# Minibinder substitutions against a Dysgonomonas surface-adhesin protein E-like domain

The target was a surface-adhesin protein E-like domain-containing protein from unclassified Dysgonomonas.

Target sequence: MHKILFSFVFIFTTFLTYAQNTIDDKWKLFAVTEDGVEVYLDTTSIKRVNNEYRVLSKKVYATALAKENYKETFVAAFSKTEKKPEKVAKKMKRWDDLAYTIVEYSFDCLNKRFRTLTITDYSSKNKEIVKTKTPKNRGWTNIEGDDMGDLMRFFVCDYEQ

Starting binder sequence: MVTYDVNDEDDDLSVEVTFPDPDDDFDPKDLFELFKARSELRKNRFRPPFDSIGSLREYFFRR

Predicted starting complex, target first:
């Protein structure tokens, strides 16, 4: 009796721990765009590095429109140098199973600007489609009022307050 | 795995774009435009999940 009870408690405890570890509550919904992009922030990733605050953001393409709008930026770019539509379509095949993008931003809170450190597109199977990094330069984007960057700055820069 | 080193002369900005399974020849100018589009935080219209900043702040920072 006692040995069986020990086994149930141990198994049950292990299962609860595993379930809690697989529930990803670090991603908090921050915004939803009109076309259905769900933008999450990882609140556990917010950290100060020198005079900048870094954060991970996850963009989930929750609607077909959101996915198509994101892919249209690639189609538009590829169509500038490739005039054959079938070759553009071939290049686009790697995004057929696009599910989400993870972006690392760095915020200069004092000067109201941000830069992007990494961008990675992922499939529904969590496979990397493409990764972009800024290893040589740091391109700053000024934050204009009333946009998502300004809202993100407000929460990221006020993190430790 | 193929890595492109893409530079923009006007902005003194360079990026590395990595495809883990390469099967196409990409133009670096197109990849730089993709970086800018993928970095964008100036989205058209969006809504926070709550109607007020105070409620969103409580959601983000509650224990």
């Amino acid at each position: 009796m006692h040995k069986i009870l020990f086994s149930f408690v141990f198994i049950f405890t292990t299962f609860l721990t595993y379930a809690q570890n697989t529930i990803d509550d670090k991603w908090k919904l921050f915004a939803v765009t009109e076309d259905g992009v769900e933008v999450y922030l990882d609140t556990t990733s917010i950290k100060r590095v020198n005079n900048e605050y870094r954060v991970l953001s996850k963009k989930v393409y929750a609607t077909a429109l959101a996915k198509e709008n994101y892919k249209e930026t690639f189609v538009a770019a590829f169509s500038k140098t490739e005039k054959k539509p079938e070759k553009v379509a071939k290049k686009m095949k790697r995004w057929d199973d696009l599910a989400y993008t993870i972006v690392e931003y760095s915020f200069d809170c004092l000067n109201k600007r941000f830069r992007t450190l990494t961008i990675t597109d992922y499939s529904s199977k969590n496979k990397e489609i493409v990764k972009t990094k800024t290893p040589k330069n740091r391109g700053w984007t000024n934050i204009e009022g009333d946009d998502m960057g300004d809202l993100m700055r407000f929460f990221v820069c006020d993190y430790e307050q | 795995m193929v890595t492109y080193d893409v530079n923009d002369e006007d902005d003194d900005l360079s990026v590395e774009v990595t495809f883990p399974d390469p099967d196409d020849d990409f133009d670096p100018k197109d990849l730089f435009e993709l970086f800018k589009a993928r970095s964008e935080l100036r989205k058209n219209r969006f809504r926070p999940p709550f109607d007020s900043i105070g409620s969103l702040r409580e959601y983000f920072f509650r224990r």

All structures here were modeled, so every effect on binding is a prediction, not a measurement.

## Strand 2 and helix 2

The first mutant of the binder was F19Y+F60N. F19, in strand 2, lay against target R94 and V130, while F60, in helix 2, contacted target K28, L29, F30, L41 and T43. The mutant ranked lower than the starting design, which remained the reference, the best design so far. No reliable binding mode emerged. A polar asparagine may have suited the largely hydrophobic patch poorly, although the added tyrosine hydroxyl could also have mattered.

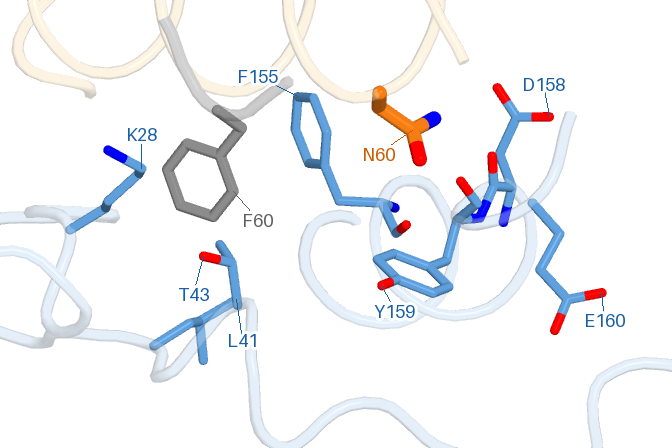
F60N superposed on the reference pose near target K28, T43 and F155, with the old side chain gray, the new one orange and target residues blue. Dashes in these pictures mark polar contacts in a single prediction; only those that persist from model to model count as bonds in the text.

In E16G+P48F, strand residue E16 had shared a backbone hydrogen bond with target K133 and touched P135, and loop residue P48 had grazed target F30, A31 and L151. This pair also ranked lower, and its placement was uncertain. Glycine tends to weaken strands and losing a proline frees a loop, so either substitution could have disturbed the binder's shape.

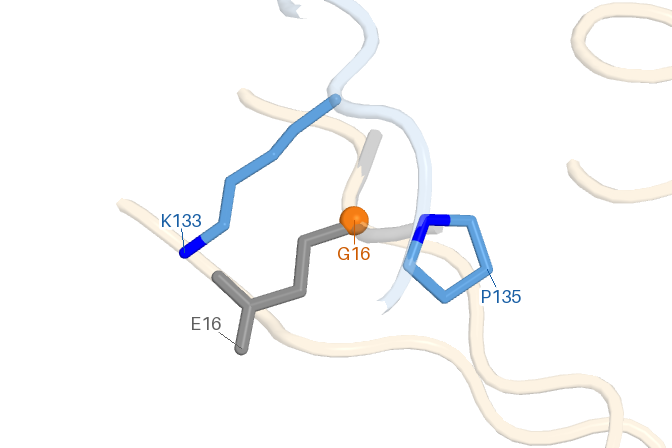
E16G beside target K133 and P135.

L13V+R45K changed a strand residue resting on target G139 and a loop residue that met target E34 through packing, a backbone hydrogen bond and a salt bridge. It ranked higher and became the reference. V13 now touched target N137, and K45 kept the backbone bond without the salt bridge. Binder D12 and S14 gained backbone bonds to target R138 and K136, respectively, and D12 formed a salt bridge with K136. Valine's preference for strands may have extended the pairing, though its effect was not isolated.

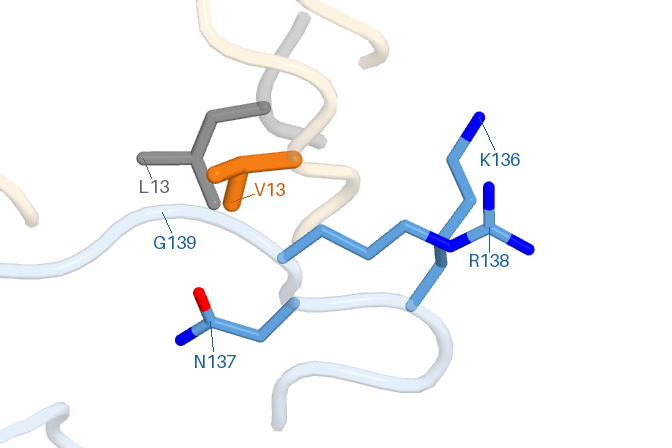
L13V with target K136, N137, R138 and G139.

## The connecting loops and helix 2

L41M altered a binder loop residue nestled among target Y105, F114, G149 and M152. The mutant ranked below the reference. Methionine reached the same four residues, but the newly gained bonds from binder D12 and S14 disappeared. The compact, branched leucine perhaps seated the binder better than a flexible chain did.

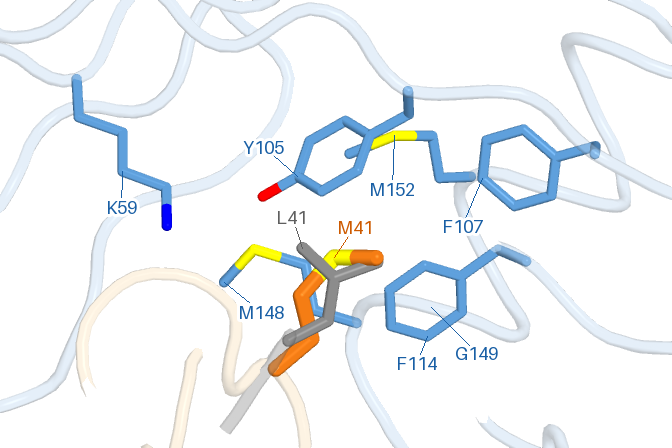
L41M among target Y105, F114, G149 and M152.

D24V+K45G involved two loops. D24 only brushed target K90, K91 and R94, whereas K45 leaned on target E34 and bonded to its backbone. The combination ranked higher, and both substitutions were carried forward. V24 packed against target K90 and K91, plausibly using the hydrocarbon parts of these lysines, and binder F26 gained contact with target W95. G45 retained the backbone bond, suggesting that this position needed no side chain. Which substitution supplied the gain was unresolved.

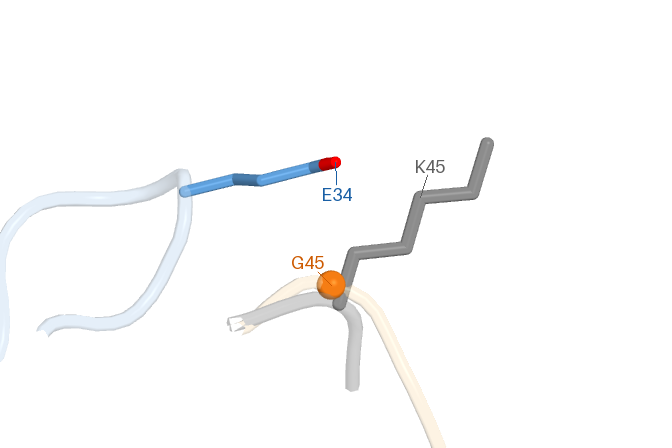
K45G next to target E34.

D23A+F46Q paired a loop residue that had no consistent target contact with one lying against target T33, D147 and M148. The mutant ranked far lower, and the model could not place it reliably. Exchanging the aromatic ring for a polar amide probably cost hydrophobic packing, but D23 might also have supported its own loop.

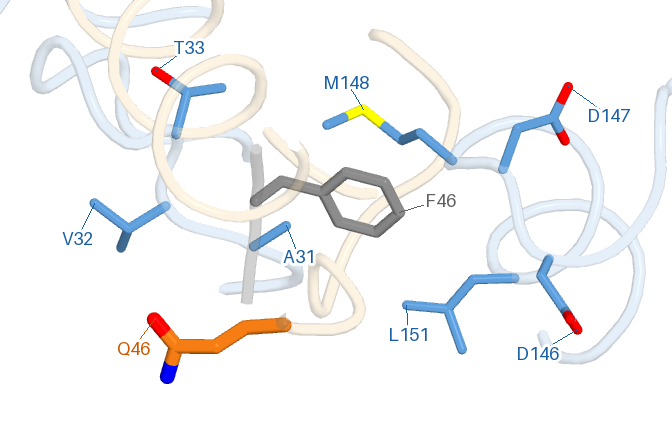
F46Q superposed on the reference pose near target T33, D147 and M148.

Y59L replaced a helix 2 tyrosine that touched target K28 and hydrogen-bonded to the backbone of target L29. This single substitution ranked far lower. L59 made no lasting contact with the target. Leucine has neither tyrosine's reach nor its hydroxyl, which likely explained why hydrophobicity alone was insufficient.

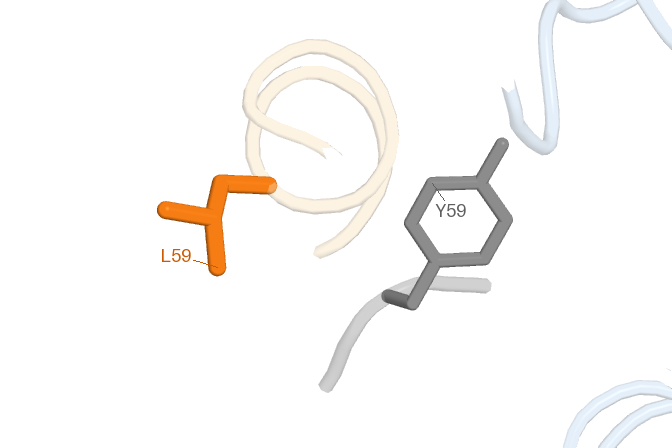
Y59L, with the old binder laid onto the new pose.

## From strand 2 into helix 1

In S14Q+F26W, strand residue S14 had contacted target K136 and bonded to its backbone, and loop residue F26 had lain against target F78, K91 and W95. The ranking was essentially unchanged, so the reference was kept. Both new residues preserved those contacts. Elsewhere, gains and losses seemed to balance: binder L34, for example, reached target W95 as binder F19 left it.

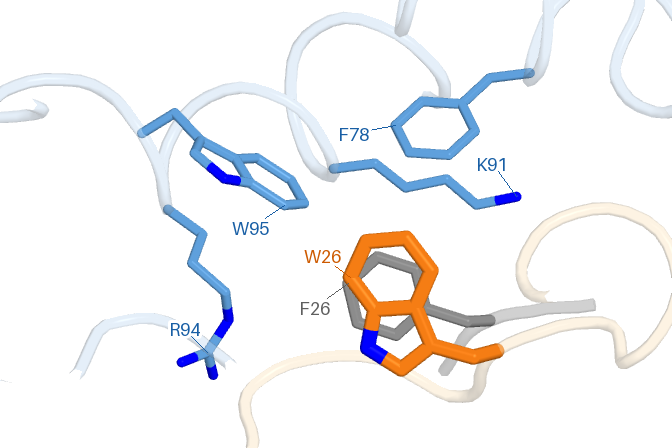
F26W with target F78, K91, R94 and W95.

D30K+E33F changed two acidic residues in helix 1. D30 contacted target A77, F78 and T81, hydrogen-bonding to T81, while E33 formed a salt bridge with target K80. The mutant ranked far below the reference and had no dependable pose. Removing two negative charges and adding a positive one beside a lysine-rich target helix was a plausible cause.

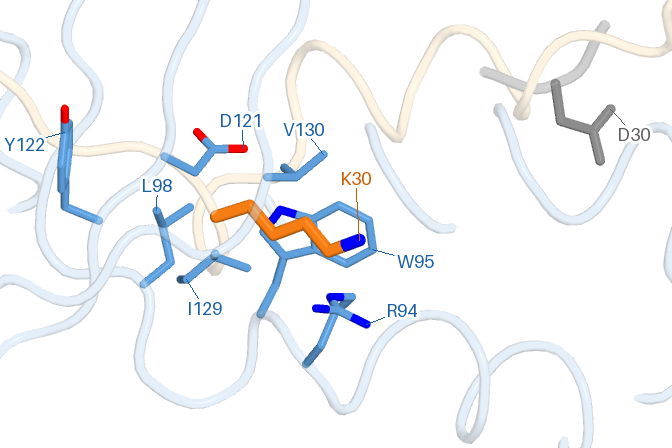
D30K superposed on the reference pose, with target R94, W95, D121 and V130 drawn.

D27L affected the loop just before helix 1, where the aspartate touched target T81. It ranked lower. Leucine still touched T81, although binder L34 lost contact with target T73. The contacts explained little, but aspartate often caps the start of a helix, a role leucine cannot fill.

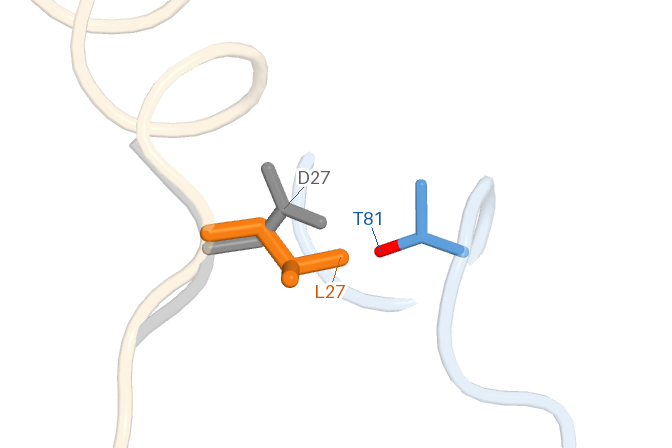
D27L beside target T81.

D27Q+R47L changed the same neighbor of target T81 together with a loop residue whose backbone bonded to target V32. The result ranked far lower. Neither new residue held a stable target contact, and binder D12 and S14 lost their backbone bonds to the target. Glutamine also caps helices poorly, consistent with D27L, but the contribution of R47L could not be separated.

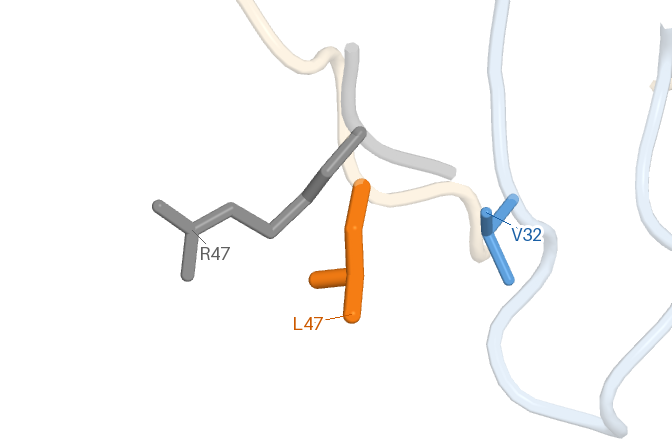
R47L near target V32.

V15D altered a strand 2 residue in only light contact with target T132, K133, T134 and P135. The mutant ranked far lower, with no well-defined binding mode. Aspartate is a poor strand former and is costly to bury, so the valine probably mattered more to the strand's structure than its sparse contacts suggested.

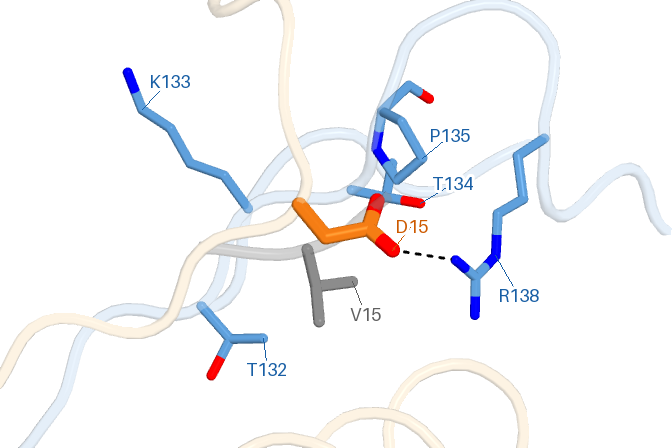
V15D alongside target T132, K133, T134 and P135.

D23N+D30S combined the loop position lacking a regular target partner with the helix residue that touched target A77 and F78 and bonded to T81. It too ranked far lower, and its position on the target was unresolved. Serine may have been too short to replace D30, though the loss of charge at either site could have contributed.

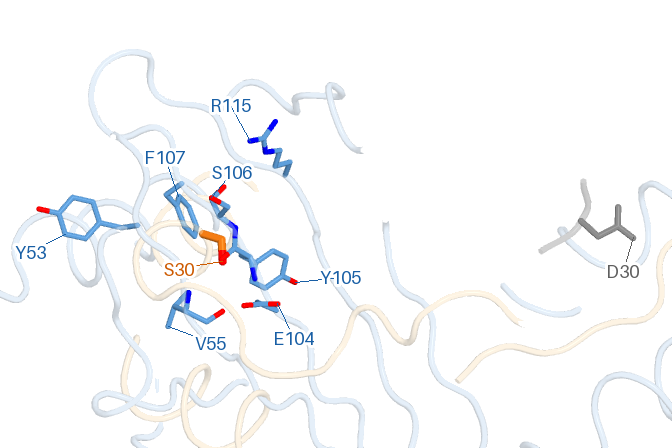
D30S superposed on the reference pose, with target Y53, E104, Y105 and R115 drawn.

D21E+D30S again changed the hydrogen-bond partner of target T81, now with a loop residue that grazed target R94. Once more the mutant ranked far lower. E21 gained a salt bridge with target K127 and a bond from its backbone to R94, but S30 lost the T81 bond and only skimmed target F78 and T81. Binder D12 and S14 also lost backbone bonds. All three mutants lacking D30 had ranked far lower, which implicated this aspartate, although it was never changed alone.

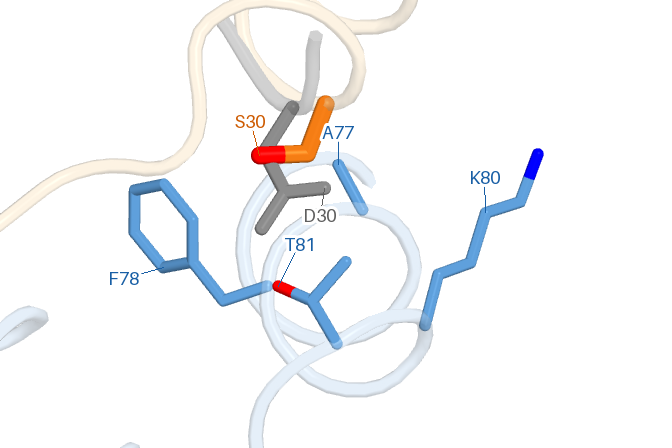
D30S with target A77, F78, K80 and T81.

## The two helices and their flanking segments

In R42I+L56Y, loop residue R42 had packed against target T33 and M148, bonded to the M148 backbone and formed a salt bridge with target D35. L56, in helix 2, had touched target F155. The mutant ranked far lower. The binder shifted, bringing I42 to target T116, I119 and T132, and Y56 to target A31 and L151. Either the lost charge or the bulkier ring could have displaced it.

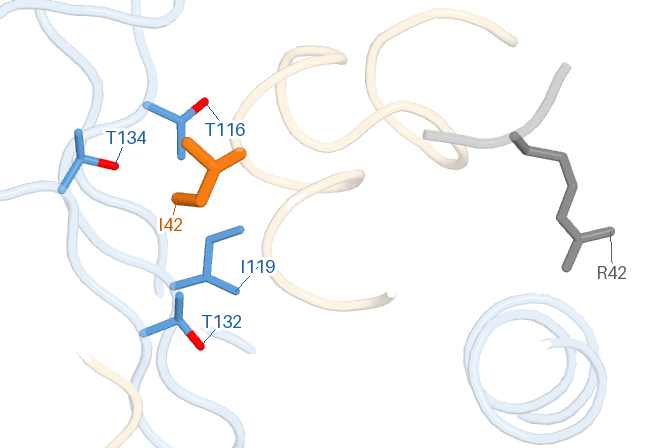
R42I near target T116, I119, T132 and T134, with the old binder laid onto the new pose.

F35M replaced a helix 1 ring resting on target T116, I119, T132 and T134. It ranked far below the reference. Methionine kept those neighbors and also reached target T118 and K133, yet binder D12 and S14 lost their backbone bonds. The rigid, flat ring apparently supported the interface better than a flexible chain with a wider reach.

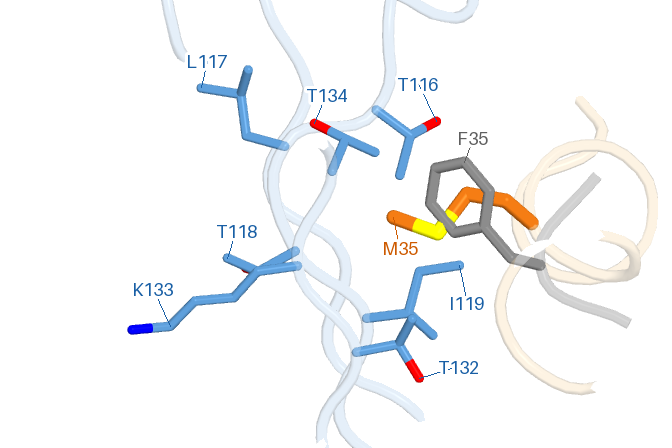
F35M among target T116, T118, I119, T132 and T134.

R42M changed only the arginine that contacted target T33 and M148 and paired with target D35. The mutant ranked far lower, and no convincing pose was found. Methionine offers a long chain but no charge. Together with the R42I mutant, this suggested that the position depended on arginine's charged, hydrogen-bonding tip.

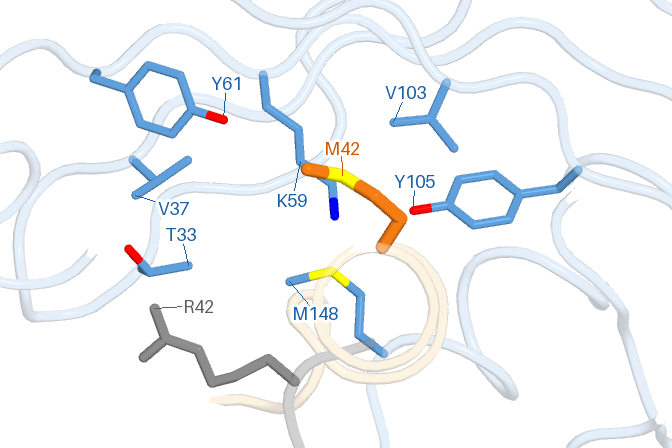
R42M superposed on the reference pose near target T33, K59, Y61 and M148.

F60L altered the helix 2 residue that, in the current reference, touched target K28, T43 and F155. This substitution ranked higher and was adopted. L60 packed against target F30 and F155, and its backbone bonded to target T43. Binder F61 gained contacts with target T43 and I46. A smaller side chain that remained hydrophobic, unlike the earlier asparagine, probably let the end of the helix settle more closely.

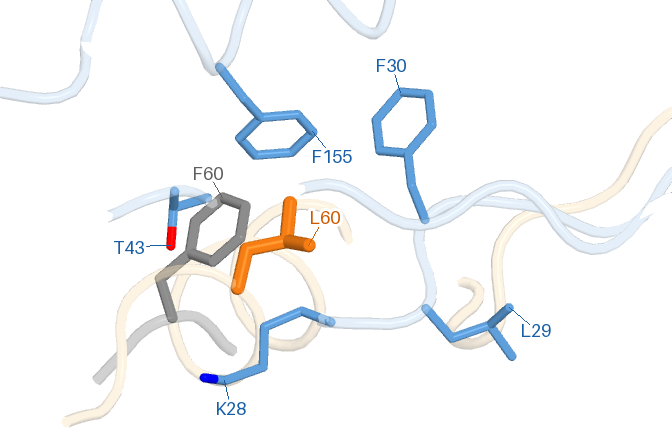
F60L with target K28, F30, T43 and F155.

In S14E+L41M, binder S14 had touched target K136 and bonded to its backbone, while binder L41 had contacted target Y105, F114, M148, G149 and M152. The pair ranked far lower. E14 traded the backbone bond for a salt bridge with K136, M41 lost contact with M148, and binder D12 lost its bonds to target K136 and R138. Since L41M alone had already ranked lower and loosened this strand, the glutamate's share was unclear.

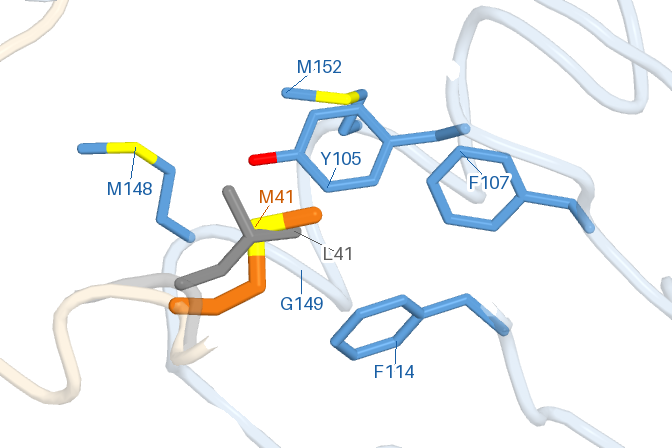
L41M with target Y105, F114, M148 and M152.

## What the target wants from a binder

The best design was the F60L mutant, which differed from the start by L13V+D24V+R45G+F60L. It ranked far higher than the starting design, and its interface was predicted with confidence.

Final binder sequence: MVTYDVNDEDDDVSVEVTFPDPDVDFDPKDLFELFKARSELRKNGFRPPFDSIGSLREYLFRR

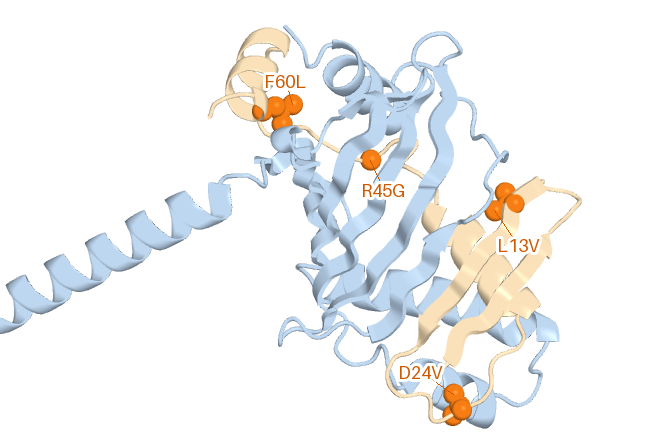
The final complex, with the target pale blue, the binder pale orange and side chains that differ from the start as orange spheres.

The predictions favored backbone pairing along two stretches of the target. Binder D12, S14, E16 and T18 paired with target R138, K136, K133 and K131, with strand-forming valines at binder positions 13 and 15. Binder G45 and R47 paired with target E34 and V32.

Hydrophobic sites appeared selective for shape. The models preferred phenylalanine at binder position 35 against target I119 and T132, leucine at 41 against target Y105, F114 and M152, and leucine at 60 against target F30 and F155. Paired substitutions gave weaker support for an aromatic residue at 26, valine at 24 and phenylalanine at 46.

Among polar residues, the predictions favored binder R42 for target D35, binder Y59 for the backbone of target L29, and aspartate at binder position 27, and probably 30, beside target T81. They argued against methionine at 35 or 41, a charge at 15, an uncharged residue at 42 and leucine at 27 or 59. New side-chain contacts did not rescue the ranking in mutants whose strand pairing had loosened.